Fitting a nanobody to the sulfur carrier subunit of molybdopterin synthase

How do you grip a surface that mixes greasy side chains, positive charges and a glycine-rich tail? The first call for close packing, the second for polar partners, and the third offers mostly backbone. That is the problem posed by this site on the molybdopterin synthase sulfur carrier subunit from Gammaproteobacteria. None of the binders here has been made or tested; structures and binding effects alike are predictions.

Here is the target: MTPKNYFKILFFGRLRDFSKNIKNEIPVSDEIKCVEDVILYLDTLNPYLGKELRKPFTLVSVNKNLVKTDFPIVGGEEVAFLPPVTGG

And here is the starting nanobody: QWQLVESGGGLVQAGGSLRLSCTASGFTVSLYLMGWYRQTAGNEREWVAFIDAGGNTIYADSVEGRFTISRDNAKNTVYLQMNSLKPEDTAVYYCAAIVVDDEEEEIYIYWGQGTPVTVSS

Here is the predicted structure of the unmutated complex.
């Protein structure tokens, strides 16, 4: 039984280069109520990761559904960050 | 092999409308995350709209309420209906198919060649 005390965090593609020392779980707290709050929390751990996550075209999903950063979360969700594609 | 072909771009006056089409071959559009990006000179491509396999849609703030993404499964085609166009919407528009590999935590993106849209004031 997995307690709802954590958010599971996934980083795709090049974002993994910024997240090597960050746990894939973030504890639930009163300060984290939406996806934007997750980004702010991650920014405190690694400002370079936070900068990448705030790029205006980064995609984010909650439980495999694409969402905007104001999407509410409560605990136990999987939050995945998918980097913007730059020209290639 | 997977191919995406965009069409429907052109010159239009501000306040006007255009409908972009993206026809896929080699795969079925309804099985994947499909979307539209746009790019202005000197800038990175930015996403505009997506439609997932379940039919759920999401839009960038700058176009929400003006653009509508849809698909026609019989024609294997995704559309972008662009209404109330502004000069700021001037860009090359690209269709994309996005494949997310959860096991490898990788994203594979297949692009069309792009269709230019110019919105004159």
């Amino acid at each position: 039984m997995t307690p709802k005390n954590y958010f599971k965090i996934l980083f795709f593609g090049r974002l993994r280069d910024f997240s090597k020392n960050i746990k894939n779980e973030i504890p639930v707290s009163d300060e984290i109520k939406c996806v934007e709050d997750v980004i702010l929390y991650l920014d405190t751990l690694n400002p370079y990761l936070g900068k990448e996550l705030r790029k205006p075209f980064t995609l984010v999903s909650v439980n495999k559904n694409l969402v905007k950063t104001d999407f509410p979360i409560v605990g136990g969700e999987e939050v995945a960050f998918l980097p913007p594609v730059t020209g290639g | 092999q997977w191919q995406l072909v965009e069409s429907g771009g052109g010159l239009v006056q501000a306040g006007g409308s255009l409908r972009l089409s993206c026809t896929a071959s080699g795969f079925t559009v309804s099985l994947y995350l499909m979307g539209w990006y746009r790019q202005t000179a000197g800038n990175e491509r930015e996403w505009v709209a997506f439609i997932d396999a379940g039919g759920n849609t999401i839009y960038a703030d700058s176009v929400e309420g003006r653009f509508t993404i849809s698909r026609d499964n019989a024609k294997n085609t995704v559309y972008l209906q662009m209404n109330s166009l502004k000069p700021e919407d001037t860009a090359v528009y690209y269709c994309a198919a996005i494949v997310v590999d959860d096991e490898e935590e990788e994203i594979y993106i297949y692009w069309g060649q792009g269709t230019p849209v110019t919105v004159s004031s």

Numbering runs sequentially along each chain, without an antibody scheme. At the outset, the binder's L33, F50 and I58 gather around target L66, its CDR3 loop reaches target F12, R16, K64 and the tail, and its framework meets target F57 and K68. Each variant is built on the best design so far, which I call the template, and compared with it.

We begin with I98F/I107L/I109L, and the predicted effect on affinity is detrimental. In the template's CDR3, I98 grazes target L59, I107 lies against target F12, L82 and P83, and I109 rests on target V85. All three stay hydrophobic, so shape may be the trouble, but the variant has no reliable placement to show where.

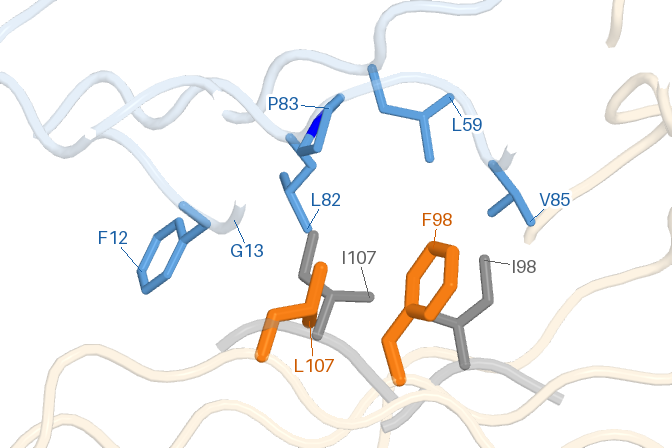
Binder mutations I107L and I98F, with old side chains gray, new ones orange, and target F12, G13, L59, L82, P83 and V85 blue. Here and below, any dashes link polar atoms that lie close in one sampled model; the text follows the consensus of the predictions, so the two can differ.

In the D52E/I98V variant, the modelled interaction is strengthened. In CDR2, D52 only brushes target N65, whereas the longer glutamate leans on target L66 and hydrogen-bonds to its backbone. V98 gives up a faint touch on target L59, and contacts with target F57 and the tail rearrange. The extra reach is a plausible explanation, though the mutations are not separated. Both enter the template.

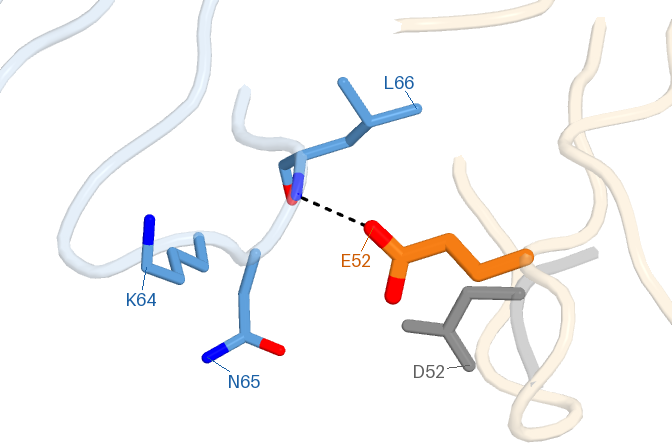
Binder mutation D52E beside target K64, N65 and L66.

E52K/I107Y/I109L, set against this new template, is expected to be a weaker binder. Lysine replaces the acid that bonds to the backbone of target L66, while tyrosine brings a large ring among target F12, L82, P83 and V85. Either could be costly, as could reshaping binder I109 against target P84.

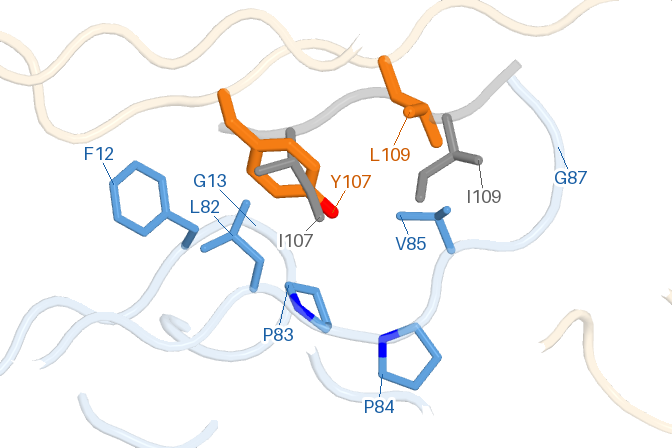
Binder mutations I107Y and I109L near target F12, L82, P83, P84 and V85.

For E52D/E104T, the computed effect on affinity is unfavorable. Binder E104 hardly meets target R16, so I suspect position 52 more: aspartate keeps the charge but may fall short of the target's L66 backbone. The variant's own contacts are uncertain.

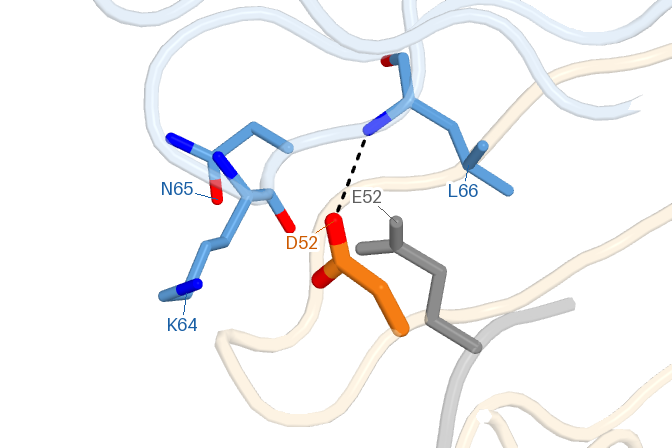
Binder mutation E52D beside target K64, N65 and L66.

With I58V/E105G, the predicted interaction is weakened. Binder I58 spans target L66, V67 and K68, and valine trims it by a carbon. Binder E105 lies along target F12 and R16 and pairs its backbone with target G13. Glycine removes that side chain and may loosen the loop, but we cannot divide the blame.

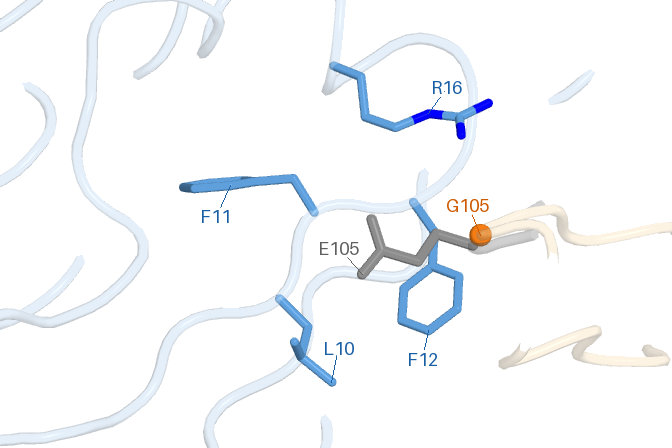
Binder mutation E105G with target L10, F11, F12 and R16.

E52D/I109T is modelled as a weaker binder than the template. Again the acid facing target L66 is shortened, and now a smaller, more polar threonine replaces the isoleucine on target P84. Both could cost contact, although no dependable bound structure emerges.

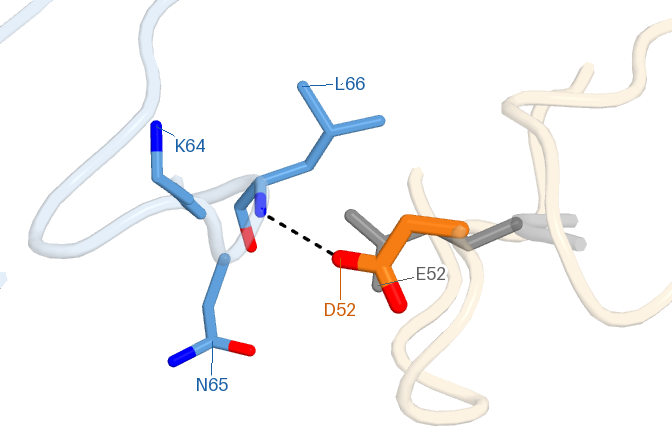
Binder mutation E52D with target K64, N65 and L66.

For E104Q/E105V, essentially no effect on affinity is expected. Where E104 only skims target R16, Q104 hydrogen-bonds to it through the binder's backbone. V105 loses the packing against R16 but keeps target F12 and the backbone bond to target G13. That suggests neither charge is essential here. The template stays as it is.

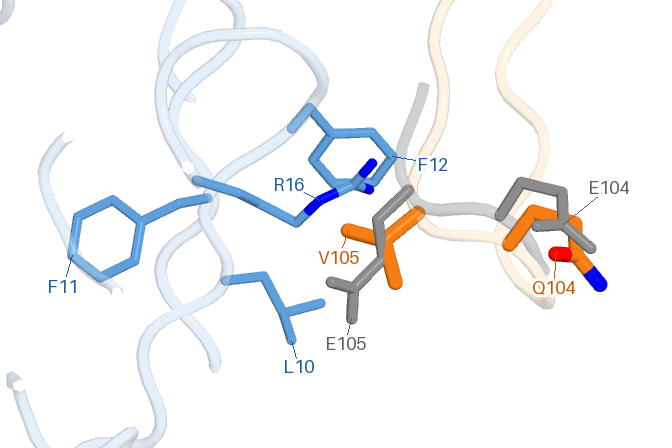
Binder mutations E105V and E104Q with target L10, F11, F12 and R16.

In L33Q/F50M, the computed interaction is greatly weakened. Binder L33 and F50 both cover target L66, and F50 also covers target L59. A polar amide and a flexible thioether probably shield these leucines less well than a leucine and an aromatic ring.

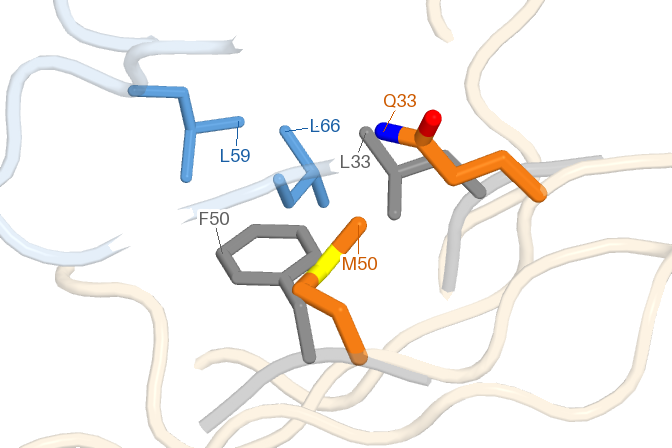
Binder mutations F50M and L33Q opposite target L59 and L66.

E52D/D102E/E106D, compared with the template, is predicted to bind more weakly. Every charge is conserved, but every reach changes. Binder E106 forms a salt bridge with target R16, which aspartate might strain, and binder D102 is at this stage only just in touch with target F12 and K64. Since E52D recurs from other losing variants, the CDR3 mutations need not be responsible.

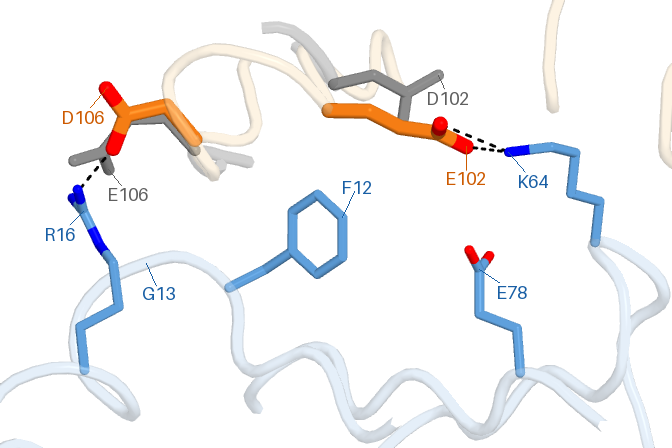
Binder mutations E106D and D102E among target F12, G13, R16, K64 and E78.

For F50I/E106M/Y110F, the expected effect on affinity is strongly detrimental. The binder loses its ring over target L59 and L66, its charge opposite target R16, and the hydroxyl of a tyrosine that touches target G88. The ring and the charge seem the likelier costs, but the variant cannot be placed with confidence.

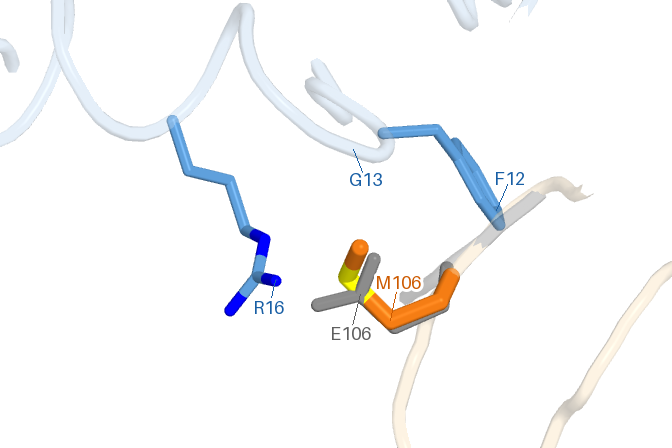
Binder mutation E106M, with the variant laid onto the template's pose, near target F12, G13 and R16.

With E106Q/I107T, the modelled interaction is weakened. Glutamine has glutamate's length but cannot form the salt bridge to target R16. Threonine puts a hydroxyl where isoleucine meets the nonpolar target residues F12, L82, P83 and V85. Each seems a poorer chemical match for its neighbors.

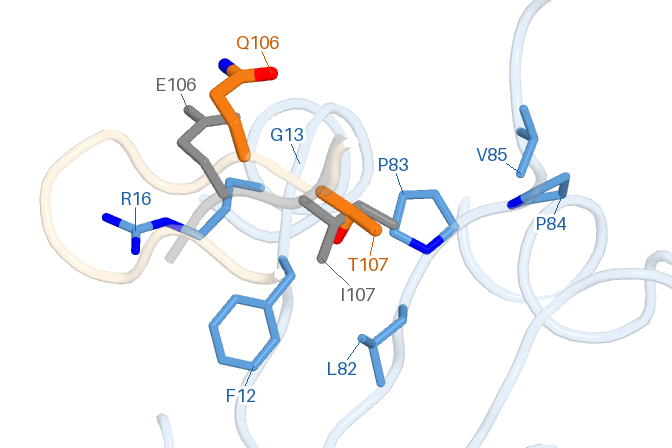
Binder mutations I107T and E106Q near target F12, R16, L82, P83 and V85.

V100W/I107Y comes out as a weaker predicted binder than the template. Binder V100 and I107 both sit against target F12. Larger aromatic rings could in principle bury more surface, but this result suggests there is too little room for this pair.

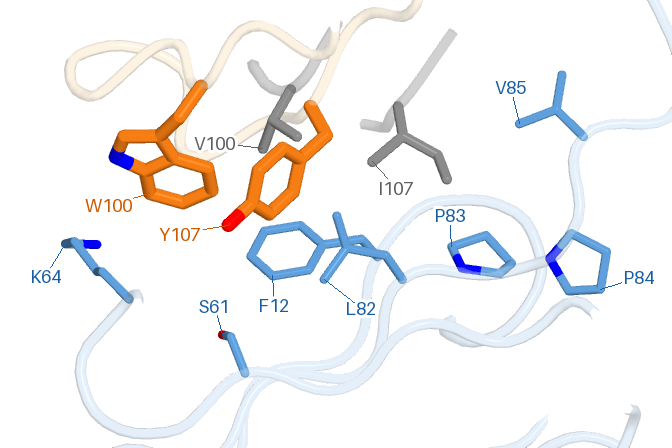
Binder mutations I107Y and V100W among target F12, S61, K64, L82, P83 and V85.

For F50V/E105V, the computed effect on affinity is harmful. We have seen E105V tolerated alongside E104Q, so suspicion falls on F50V. Valine is probably too small to span target L59 and L66 as phenylalanine does.

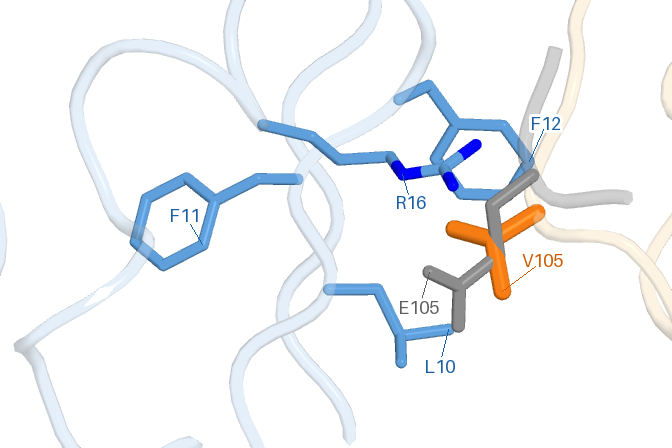
Binder mutation E105V with target L10, F11, F12 and R16.

In V98L/I107L, the predicted interaction is greatly strengthened. V98 has no stable partner, while L98 just reaches target L59. L107 keeps target L82, trades target F12 and P83 for P84, and now meets target V85 through a backbone-to-backbone hydrogen bond. Binder I109 also pairs with that backbone, and binder Y108 and R45 gain contact with target G87 and F57, respectively.

Moving the side-chain branch away from the main chain may let CDR3 lie along the tail like a neighboring strand. Yet I107L also appears in our first, losing variant, so its company evidently matters. Both leucines are carried forward.

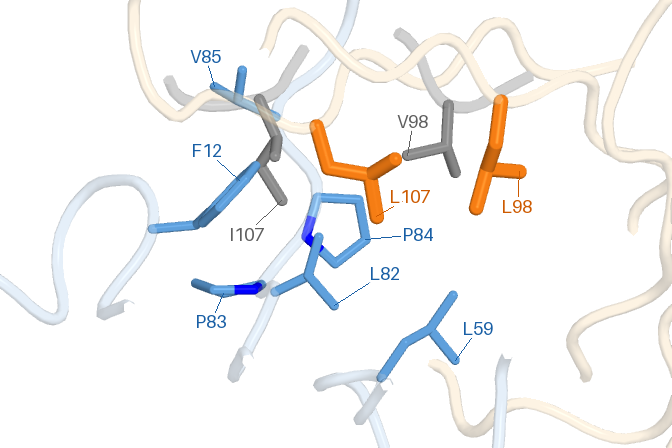
Binder mutations I107L and V98L with target F12, L59, L82, P83, P84 and V85.

L33M/D102E, set against that template, is expected to be a far weaker binder. M33 still covers target L66, and E102 keeps the salt bridge that D102 now makes with target K64. Elsewhere, binder Y59 loses its backbone bond to target K68 and binder W111 its packing against target T86, while binder E52 gains packing against L66. The binder may shift slightly, but the local contacts do not explain so large a loss.

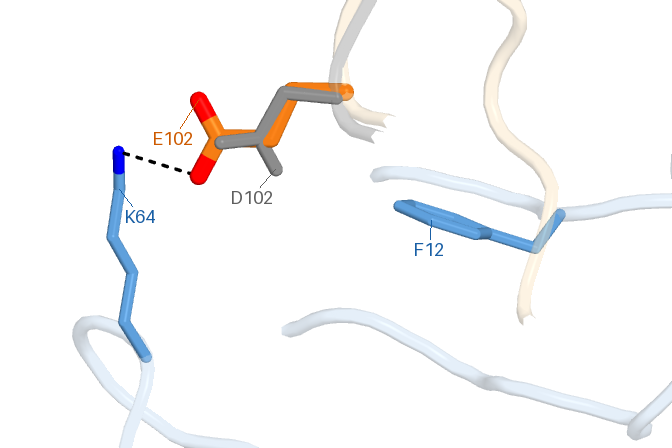
Binder mutation D102E beside target F12 and K64.

For L33M/A53I/G54D, the predicted effect on affinity is beneficial. Methionine takes over leucine's contact with target L66, and binder positions 53 and 54 have no lasting target contact before or after. The gain may be indirect: binder E52 settles against target N65 and L66, and binder W47 against target P56, although binder E44 loses a salt bridge to target K55. All three mutations join the template. Finding L33M here also points to D102E as the likelier problem in the previous variant.

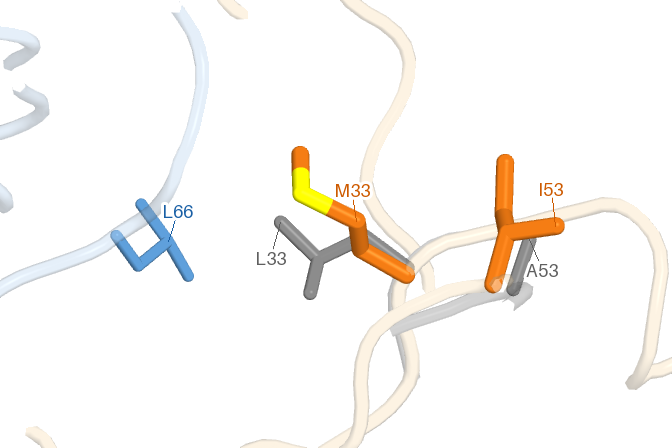
Binder mutations L33M and A53I with target L66.

With E105L/E106D/L107I, the modelled interaction is greatly weakened. L105 keeps the backbone bond to target G13 and adds contact with target L10, but loses the salt bridge and backbone hydrogen bond that E105 makes with target R16. D106 retains its own bridge to R16. I107 touches target L82 and V85 but lacks leucine's backbone pairing with V85, and contacts with target P56, L59 and T86 are lost as well. Poorer alignment with the tail is a reasonable reading, though the losses at R16 may share the cost.

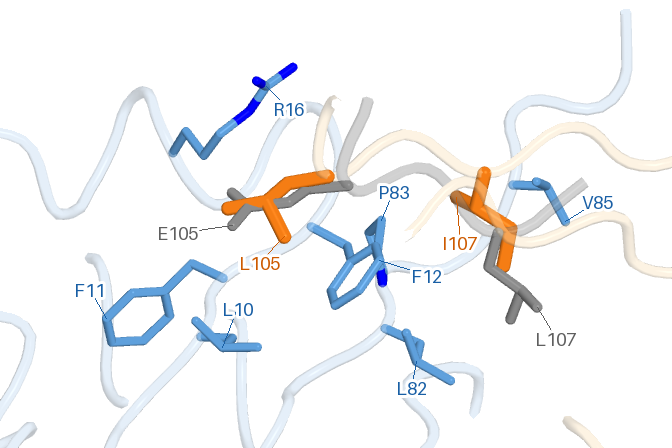
Binder mutations E105L and L107I near target L10, F12, R16, L82, P83 and V85.

The best design overall therefore carries L33M/D52E/A53I/G54D/I98L/I107L. It is predicted to bind far better than the start, and its interface is modelled with confidence.

Its sequence is: QWQLVESGGGLVQAGGSLRLSCTASGFTVSLYMMGWYRQTAGNEREWVAFIEIDGNTIYADSVEGRFTISRDNAKNTVYLQMNSLKPEDTAVYYCAALVVDDEEEELYIYWGQGTPVTVSS

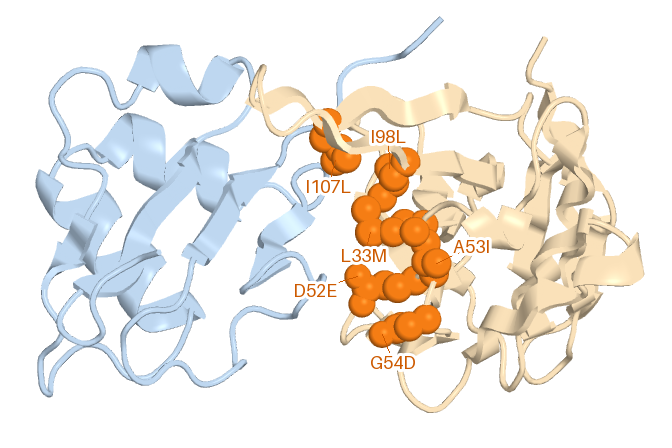
The whole final complex, with the target pale blue, the binder pale orange, and side chains that differ from the start as orange spheres.

So what does this target want? Over its L59 and L66, the predictions favor a hydrophobic cover from the binder: phenylalanine at 50, isoleucine at 58, and methionine or leucine at 33, with a glutamate at 52 long enough to reach the target backbone. They favor leucines at binder 98 and 107 together, with the backbones of 107 and 109 bonded to the target's tail. Around these, binder acids meet target bases: D102 with K64, E105 and E106 with R16, and D61 and E64 with K68. Binder position 105 can also take valine, at least alongside Q104 in an earlier template.

The warnings are less certain, because the mutations come in groups. The predictions disfavor variants that replace the binder's F50, shorten E52 or reverse its charge, lengthen D102, shorten or neutralize E106, or put tyrosine or threonine at 107. Above all, they suggest that keeping charge or greasiness is not enough here: the length and branching of a side chain deserve just as much attention.